# Tuning an antibody Fv against a Cupriavidus transcriptional regulator

The target is a transcriptional regulator from Cupriavidus: MMQFMDKFRTYLKSIKPAGVAELAEKVGTSPGQLWQIAGGHRLCREKLAIEIEKATNRAVCVEDLRPDVDWSYLRGSESCD

The starting Fv, with heavy (HC) and light (LC) chains each numbered sequentially: VH: QVQLQQSGADLVRPGASVKLSCTASGFSIEDNSIHWVKQRPEQGLEWIGRIIPETGETKYAPKFQDKATLTADTSSNTAYLQLSSLTSEDTAVYYCGRGYFIDSWGQGTTLTVSS VL: DIVMTQSQKLMSTSVGDRVSITCKASQIIDDDVAWYQQKPGQSPKPLIYLADNRFTGVPDRFTGSGSGTDFTLTINNVQSDDLADYFCLQFLQMPRTFGAGTKLELK

All structures and binding changes here are computed, not measured, and reflect how a model judges each variant's interface.

## Trial 1: HC I52Y and LC D32Y

HC I52 rests against target H41, and LC D32 forms salt bridges with target R9 and K13. What happens when both become tyrosine?

Prediction: The modelled interaction gets much weaker, so the starting design stays. The variant cannot be placed reliably on the target. Lost charge pairing or added bulk could be responsible.

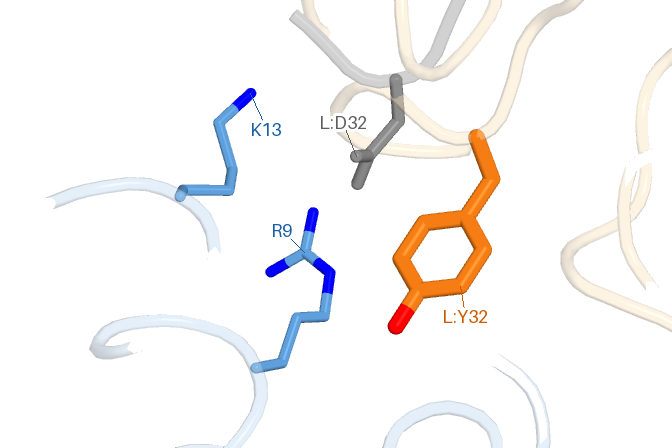
LC D32Y, with the old side chain in gray, the new one in orange, and target R9 and K13 in blue. These views use one predicted model apiece and draw its polar contacts as dashes; some don't hold up in repeat predictions, and the text doesn't count them.

## Trial 2: HC N32Q and LC D31S/L50Y/N53D

HC N32 grazes target Q33 and Q36. LC D31 pairs with target K13, LC L50 lies against target K13 and W35, and LC N53 meets target P17. How do these four mutations fare together?

Prediction: The set is predicted to be very damaging and is dropped. With no dependable binding geometry, contacts cannot show which mutation is at fault.

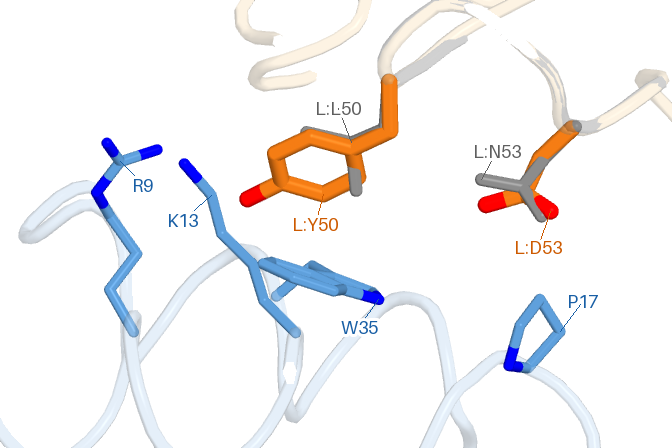
LC L50Y/N53D, overlaid on the earlier design's pose, with target R9, K13, P17 and W35.

## Trial 3: HC D31E

In CDR-H1, HC D31 forms a salt bridge with target R42, and its backbone hydrogen-bonds to target Q33. Does a longer acid make a difference?

Prediction: The variant is predicted to bind more tightly and becomes the best design so far. Glutamate keeps the backbone bond and still lies against target R42, but the salt bridge disappears, so the contacts do not explain the gain.

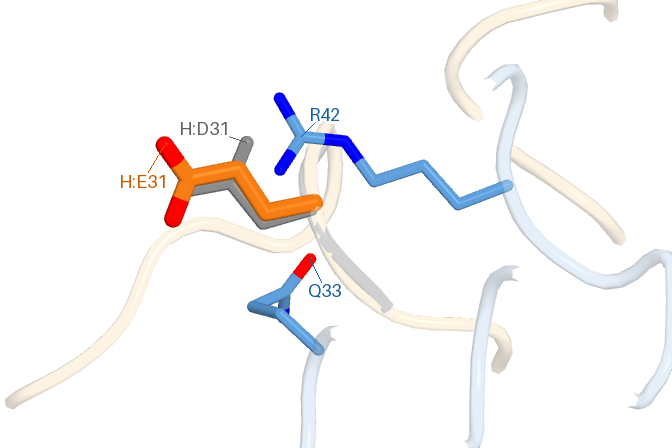
HC D31E beside target Q33 and R42.

## Trial 4: HC Y100Q

HC Y100, in CDR-H3, nestles against target W35, G39 and H41. It hydrogen-bonds to target R9 and, through its backbone, to target Q36. What does glutamine do here?

Prediction: The predicted effect is strongly negative, and tyrosine stays. Glutamine touches target H41 and bonds to the backbone of target W35, but gives up the other contacts. A slim polar chain probably cannot cover this surface as a ring does.

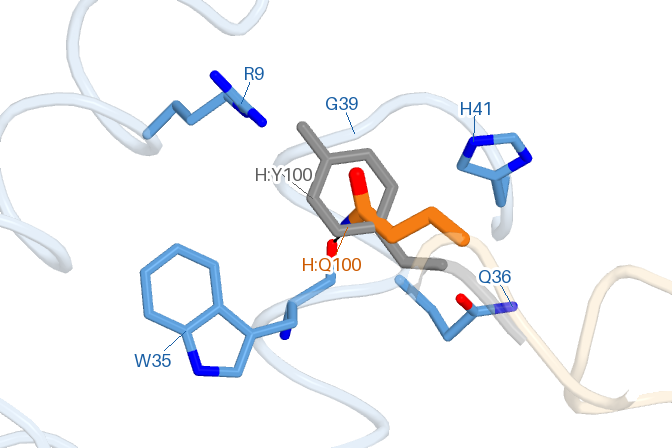
HC Y100Q among target R9, W35, Q36, G39 and H41.

## Trial 5: HC Y100L and LC L50R

HC Y100 and LC L50 both touch target W35, and LC L50 also meets target K13. What follows from making them leucine and arginine, respectively?

Prediction: This pair is predicted to bind far more weakly and is discarded. No trustworthy arrangement of the complex emerges. Losing the ring and placing a positive charge near target K13 are both plausible causes.

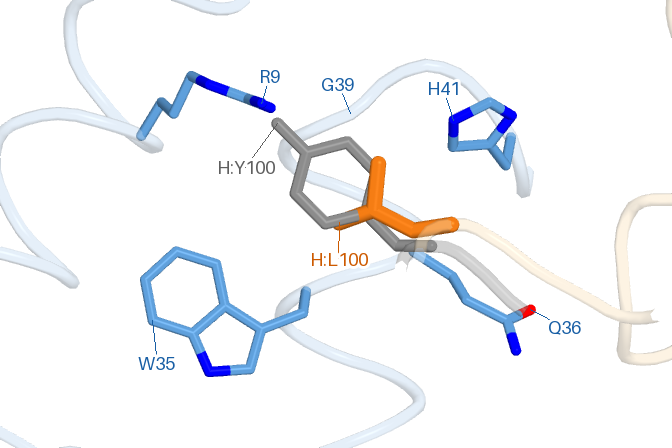
HC Y100L with target R9, W35, Q36, G39 and H41.

## Trial 6: HC N32Y/R50Y

HC N32 only brushes target Q33 and Q36, while HC R50, in CDR-H2, hardly reaches target H41. How does tyrosine fare at both sites?

Prediction: The modelled interaction gets stronger, and both mutations are carried forward. HC Y32 now packs against target Q36, and HC Y50 against target H41. The rings seem to turn glancing contacts into fuller ones, though this trial cannot divide the credit.

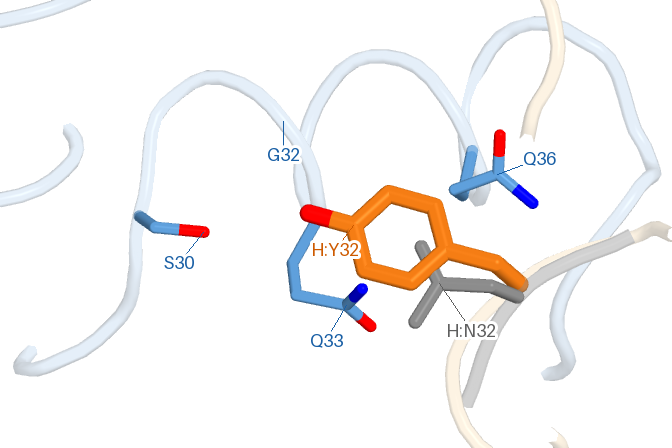
HC N32Y near target S30, G32, Q33 and Q36.

## Trial 7: HC Y100M

In the best design so far, HC Y100 bonds to target R9 and Q36 and sits against target G39 and H41. Is methionine a match for this site?

Prediction: The mutation is predicted to be damaging and is not kept. Methionine touches target W35, G39 and H41 and retains the backbone bond to target Q36. The bond to target R9 is gone, however, and LC L50 loses contact with target K13. Hydrophobic packing alone apparently falls short of what tyrosine offers.

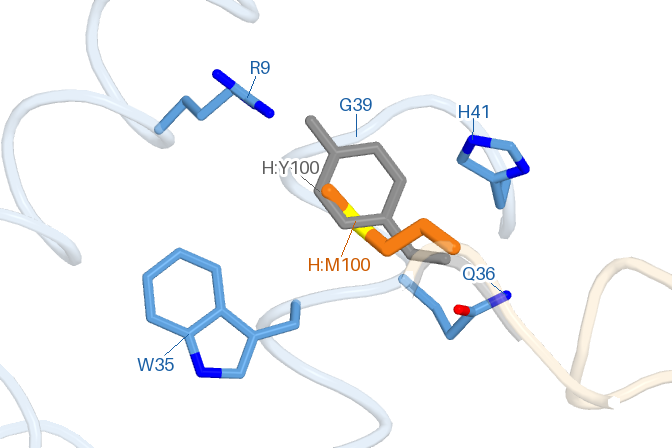
HC Y100M amid target R9, W35, Q36, G39 and H41.

## Trial 8: HC Y50V and LC L50V/N53T/R96Y

HC Y50 leans on target H41, which LC R96 only skims. In CDR-L2, LC L50 touches target K13 and W35, and LC N53 touches target P17. What comes of changing all four?

Prediction: The combination is predicted to be advantageous and becomes the best design so far. HC V50 meets target M2, as HC I52 and E57 now do. LC V50 lies against target K13 and K16, while LC T53 hydrogen-bonds to target K16 and still touches target P17. LC Y96 remains peripheral, and HC Y32 gains contact with target G32. Smaller side chains may let the partners settle together differently, but no single mutation can be credited.

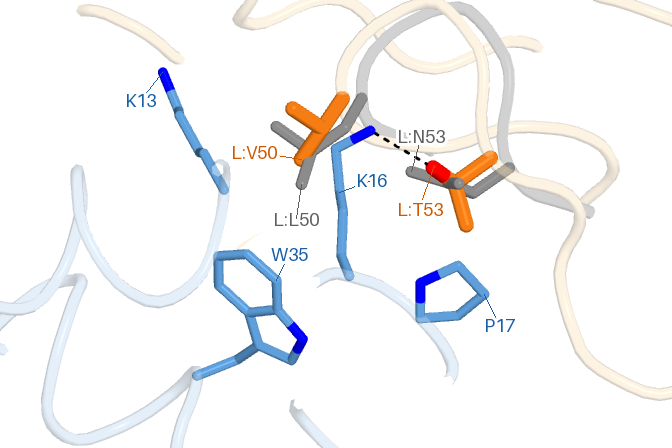
LC L50V/N53T with target K13, K16, P17 and W35.

## Trial 9: HC Y32N/F101Y

HC Y32 covers target G32 and Q36, and HC F101 rests on target W35. What if the first returns to asparagine and the second gains a hydroxyl?

Prediction: The predicted effect is negative, so neither is retained. HC Y101 still meets target W35. HC N32 bonds to target Q36 but leaves target G32, nearby hydrogen bonds rearrange, and HC E54 loses its salt bridge to target R42. The missing ring may be the cause, although the added hydroxyl could contribute.

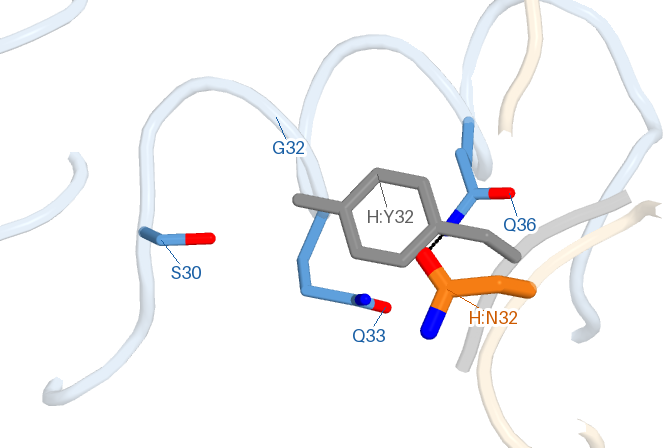
HC Y32N beside target S30, G32, Q33 and Q36.

## Trial 10: HC Y32D

How does a short acid compare with the HC Y32 ring that lies over target G32 and Q36?

Prediction: Binding is predicted to be much weaker, and tyrosine remains. Aspartate makes only faint contact with the target. HC S33 loses its bond to target Q36, HC E54 its bridge to target R42, and HC Y100 its contact with target W35. This suggests that the ring helps seat the neighboring loops.

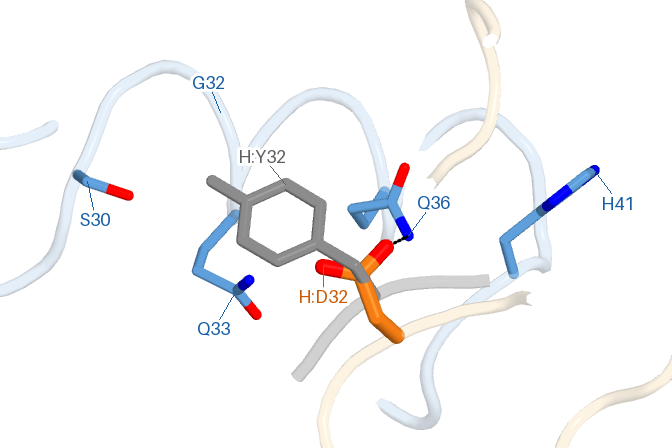
HC Y32D with target S30, G32, Q33, Q36 and H41.

## Trial 11: LC D31E

LC D31, in CDR-L1, lies against target K13 and forms a salt bridge with it. Does the acid's length matter?

Prediction: The swap is predicted to be tolerated, with essentially no change, and is not adopted. Glutamate keeps the bridge but not the packing. Elsewhere, LC D30 pairs with target R9 and LC V50 reaches target W35. Either acid appears able to serve this lysine.

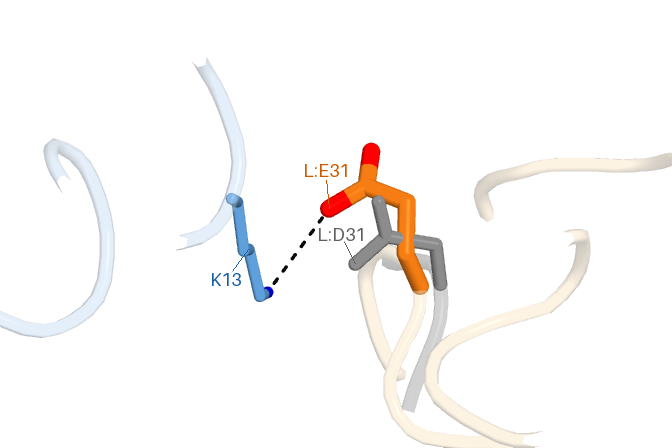
LC D31E next to target K13.

## Trial 12: HC Y32F

HC Y32 sits against target G32 and Q36. What happens without its hydroxyl?

Prediction: The modelled interaction is about as strong as before, so the best design so far keeps tyrosine. Phenylalanine covers the same residues, and HC E54 gains a salt bridge to target R45. The ring is probably the useful part.

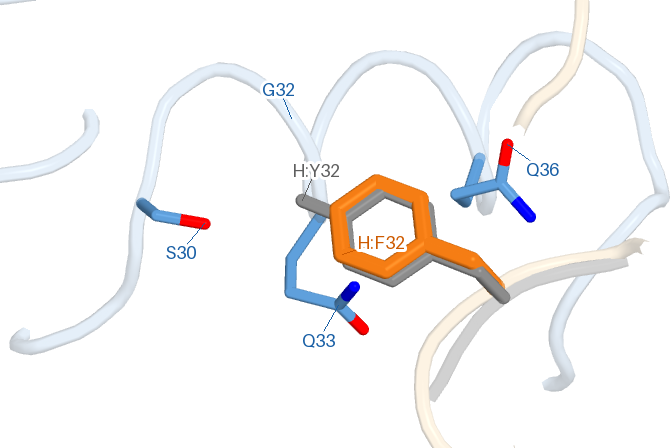
HC Y32F near target S30, G32, Q33 and Q36.

## Trial 13: HC Y32N/S33N and LC D32Y/Y49F

HC Y32 contacts target G32 and Q36, and HC S33 hydrogen-bonds to target Q36 and H41. LC D32 pairs with target R9 and K13, while framework residue LC Y49 touches target W35. What is the effect of replacing them together?

Prediction: The variant is predicted to bind far more weakly and is set aside. Its position on the target is too uncertain for contacts to be read. LC D32Y also appears in trial 1, which casts suspicion on it without isolating it.

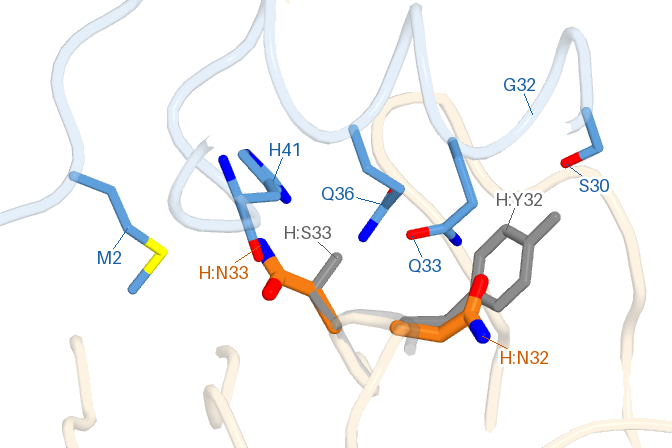
HC Y32N/S33N, overlaid on the earlier design's pose, with target M2, S30, G32, Q33, Q36 and H41.

## Trial 14: HC Y32E

Glutamate reaches farther than aspartate. How does it fare where HC Y32 meets target G32 and Q36?

Prediction: It is predicted to be highly damaging and is left out. Glutamate hydrogen-bonds to target Q33 and packs against target Q36, as HC Y100 now does too. These contacts do not explain so large a drop, but stripping water from a charge with no salt-bridge partner may be costly.

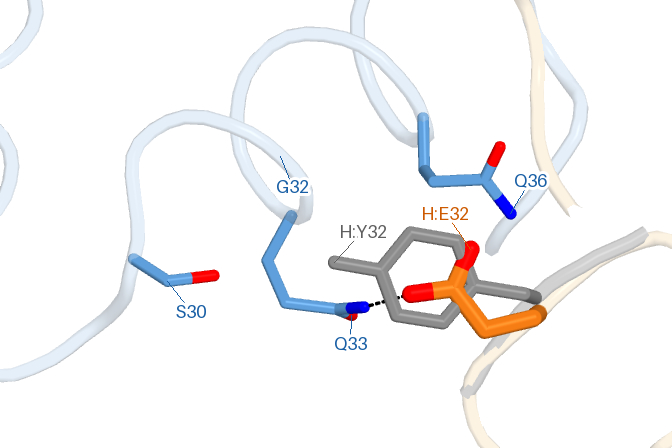
HC Y32E alongside target S30, G32, Q33 and Q36.

## Trial 15: HC G99D

HC G99, in CDR-H3, lies just within reach of target Q36 and H41. What does adding an acidic side chain do?

Prediction: The modelled interaction gets far weaker, and glycine stays. Aspartate presses against target Q36, the HC E30 backbone bonds to target R42, and target F4 trades its contact with LC L92 for HC Y100. The interface may be shifting to accommodate unwelcome bulk or charge.

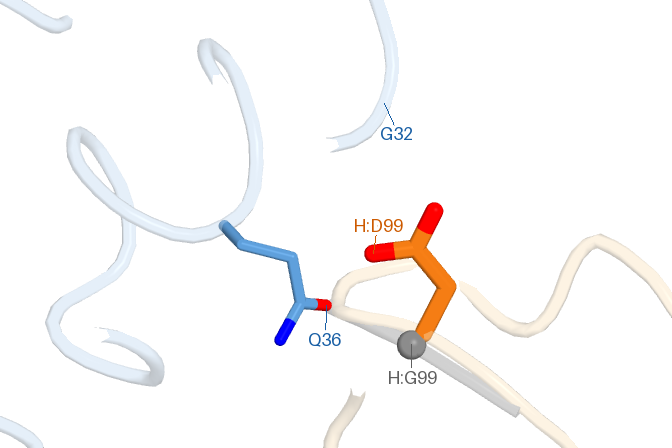
HC G99D beside target G32 and Q36.

## The final design: HC D31E/N32Y/R50V and LC L50V/N53T/R96Y

The overall best design comes from trial 8 and builds on trials 3 and 6. It is predicted to bind far more tightly than the start, with a confidently modelled interface.

Its sequence: VH: QVQLQQSGADLVRPGASVKLSCTASGFSIEEYSIHWVKQRPEQGLEWIGVIIPETGETKYAPKFQDKATLTADTSSNTAYLQLSSLTSEDTAVYYCGRGYFIDSWGQGTTLTVSS VL: DIVMTQSQKLMSTSVGDRVSITCKASQIIDDDVAWYQQKPGQSPKPLIYVADTRFTGVPDRFTGSGSGTDFTLTINNVQSDDLADYFCLQFLQMPYTFGAGTKLELK

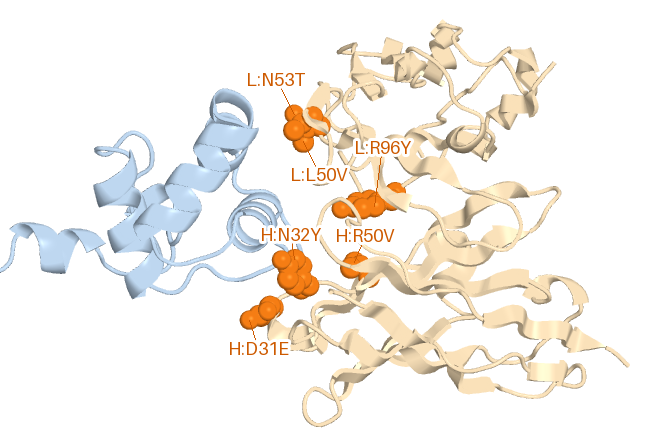
The whole final complex, with the target in pale blue, the binder in pale orange, and side chains that differ from the start as orange spheres.

## What this target wants from a binder

The predictions favor aromatic side chains against the target's stretch from G32 to H41. HC 100 does best with tyrosine, which both packs and reaches target R9, while HC 32 accepts tyrosine or phenylalanine. Nearby, HC S33 supplies hydrogen bonds and HC F101 covers target W35, though neither is tested alone.

The target's basic residues are met by acids: LC D31 and D32 face target K13, LC D32 also reaches target R9, LC D52 faces target K16, and HC E54 faces target R42. Either acid suits LC 31, whereas glutamate is favored at HC 31. Valines at HC 50 and LC 50, threonine at LC 53 and tyrosine at LC 96 are favored as a group, bringing contacts with target M2 and K16.

The predictions argue against acids at HC 32, aspartate at HC 99, and glutamine or methionine at HC 100. Removing the acids at LC 31 or LC 32 also looks risky, though that evidence comes only from combined mutations.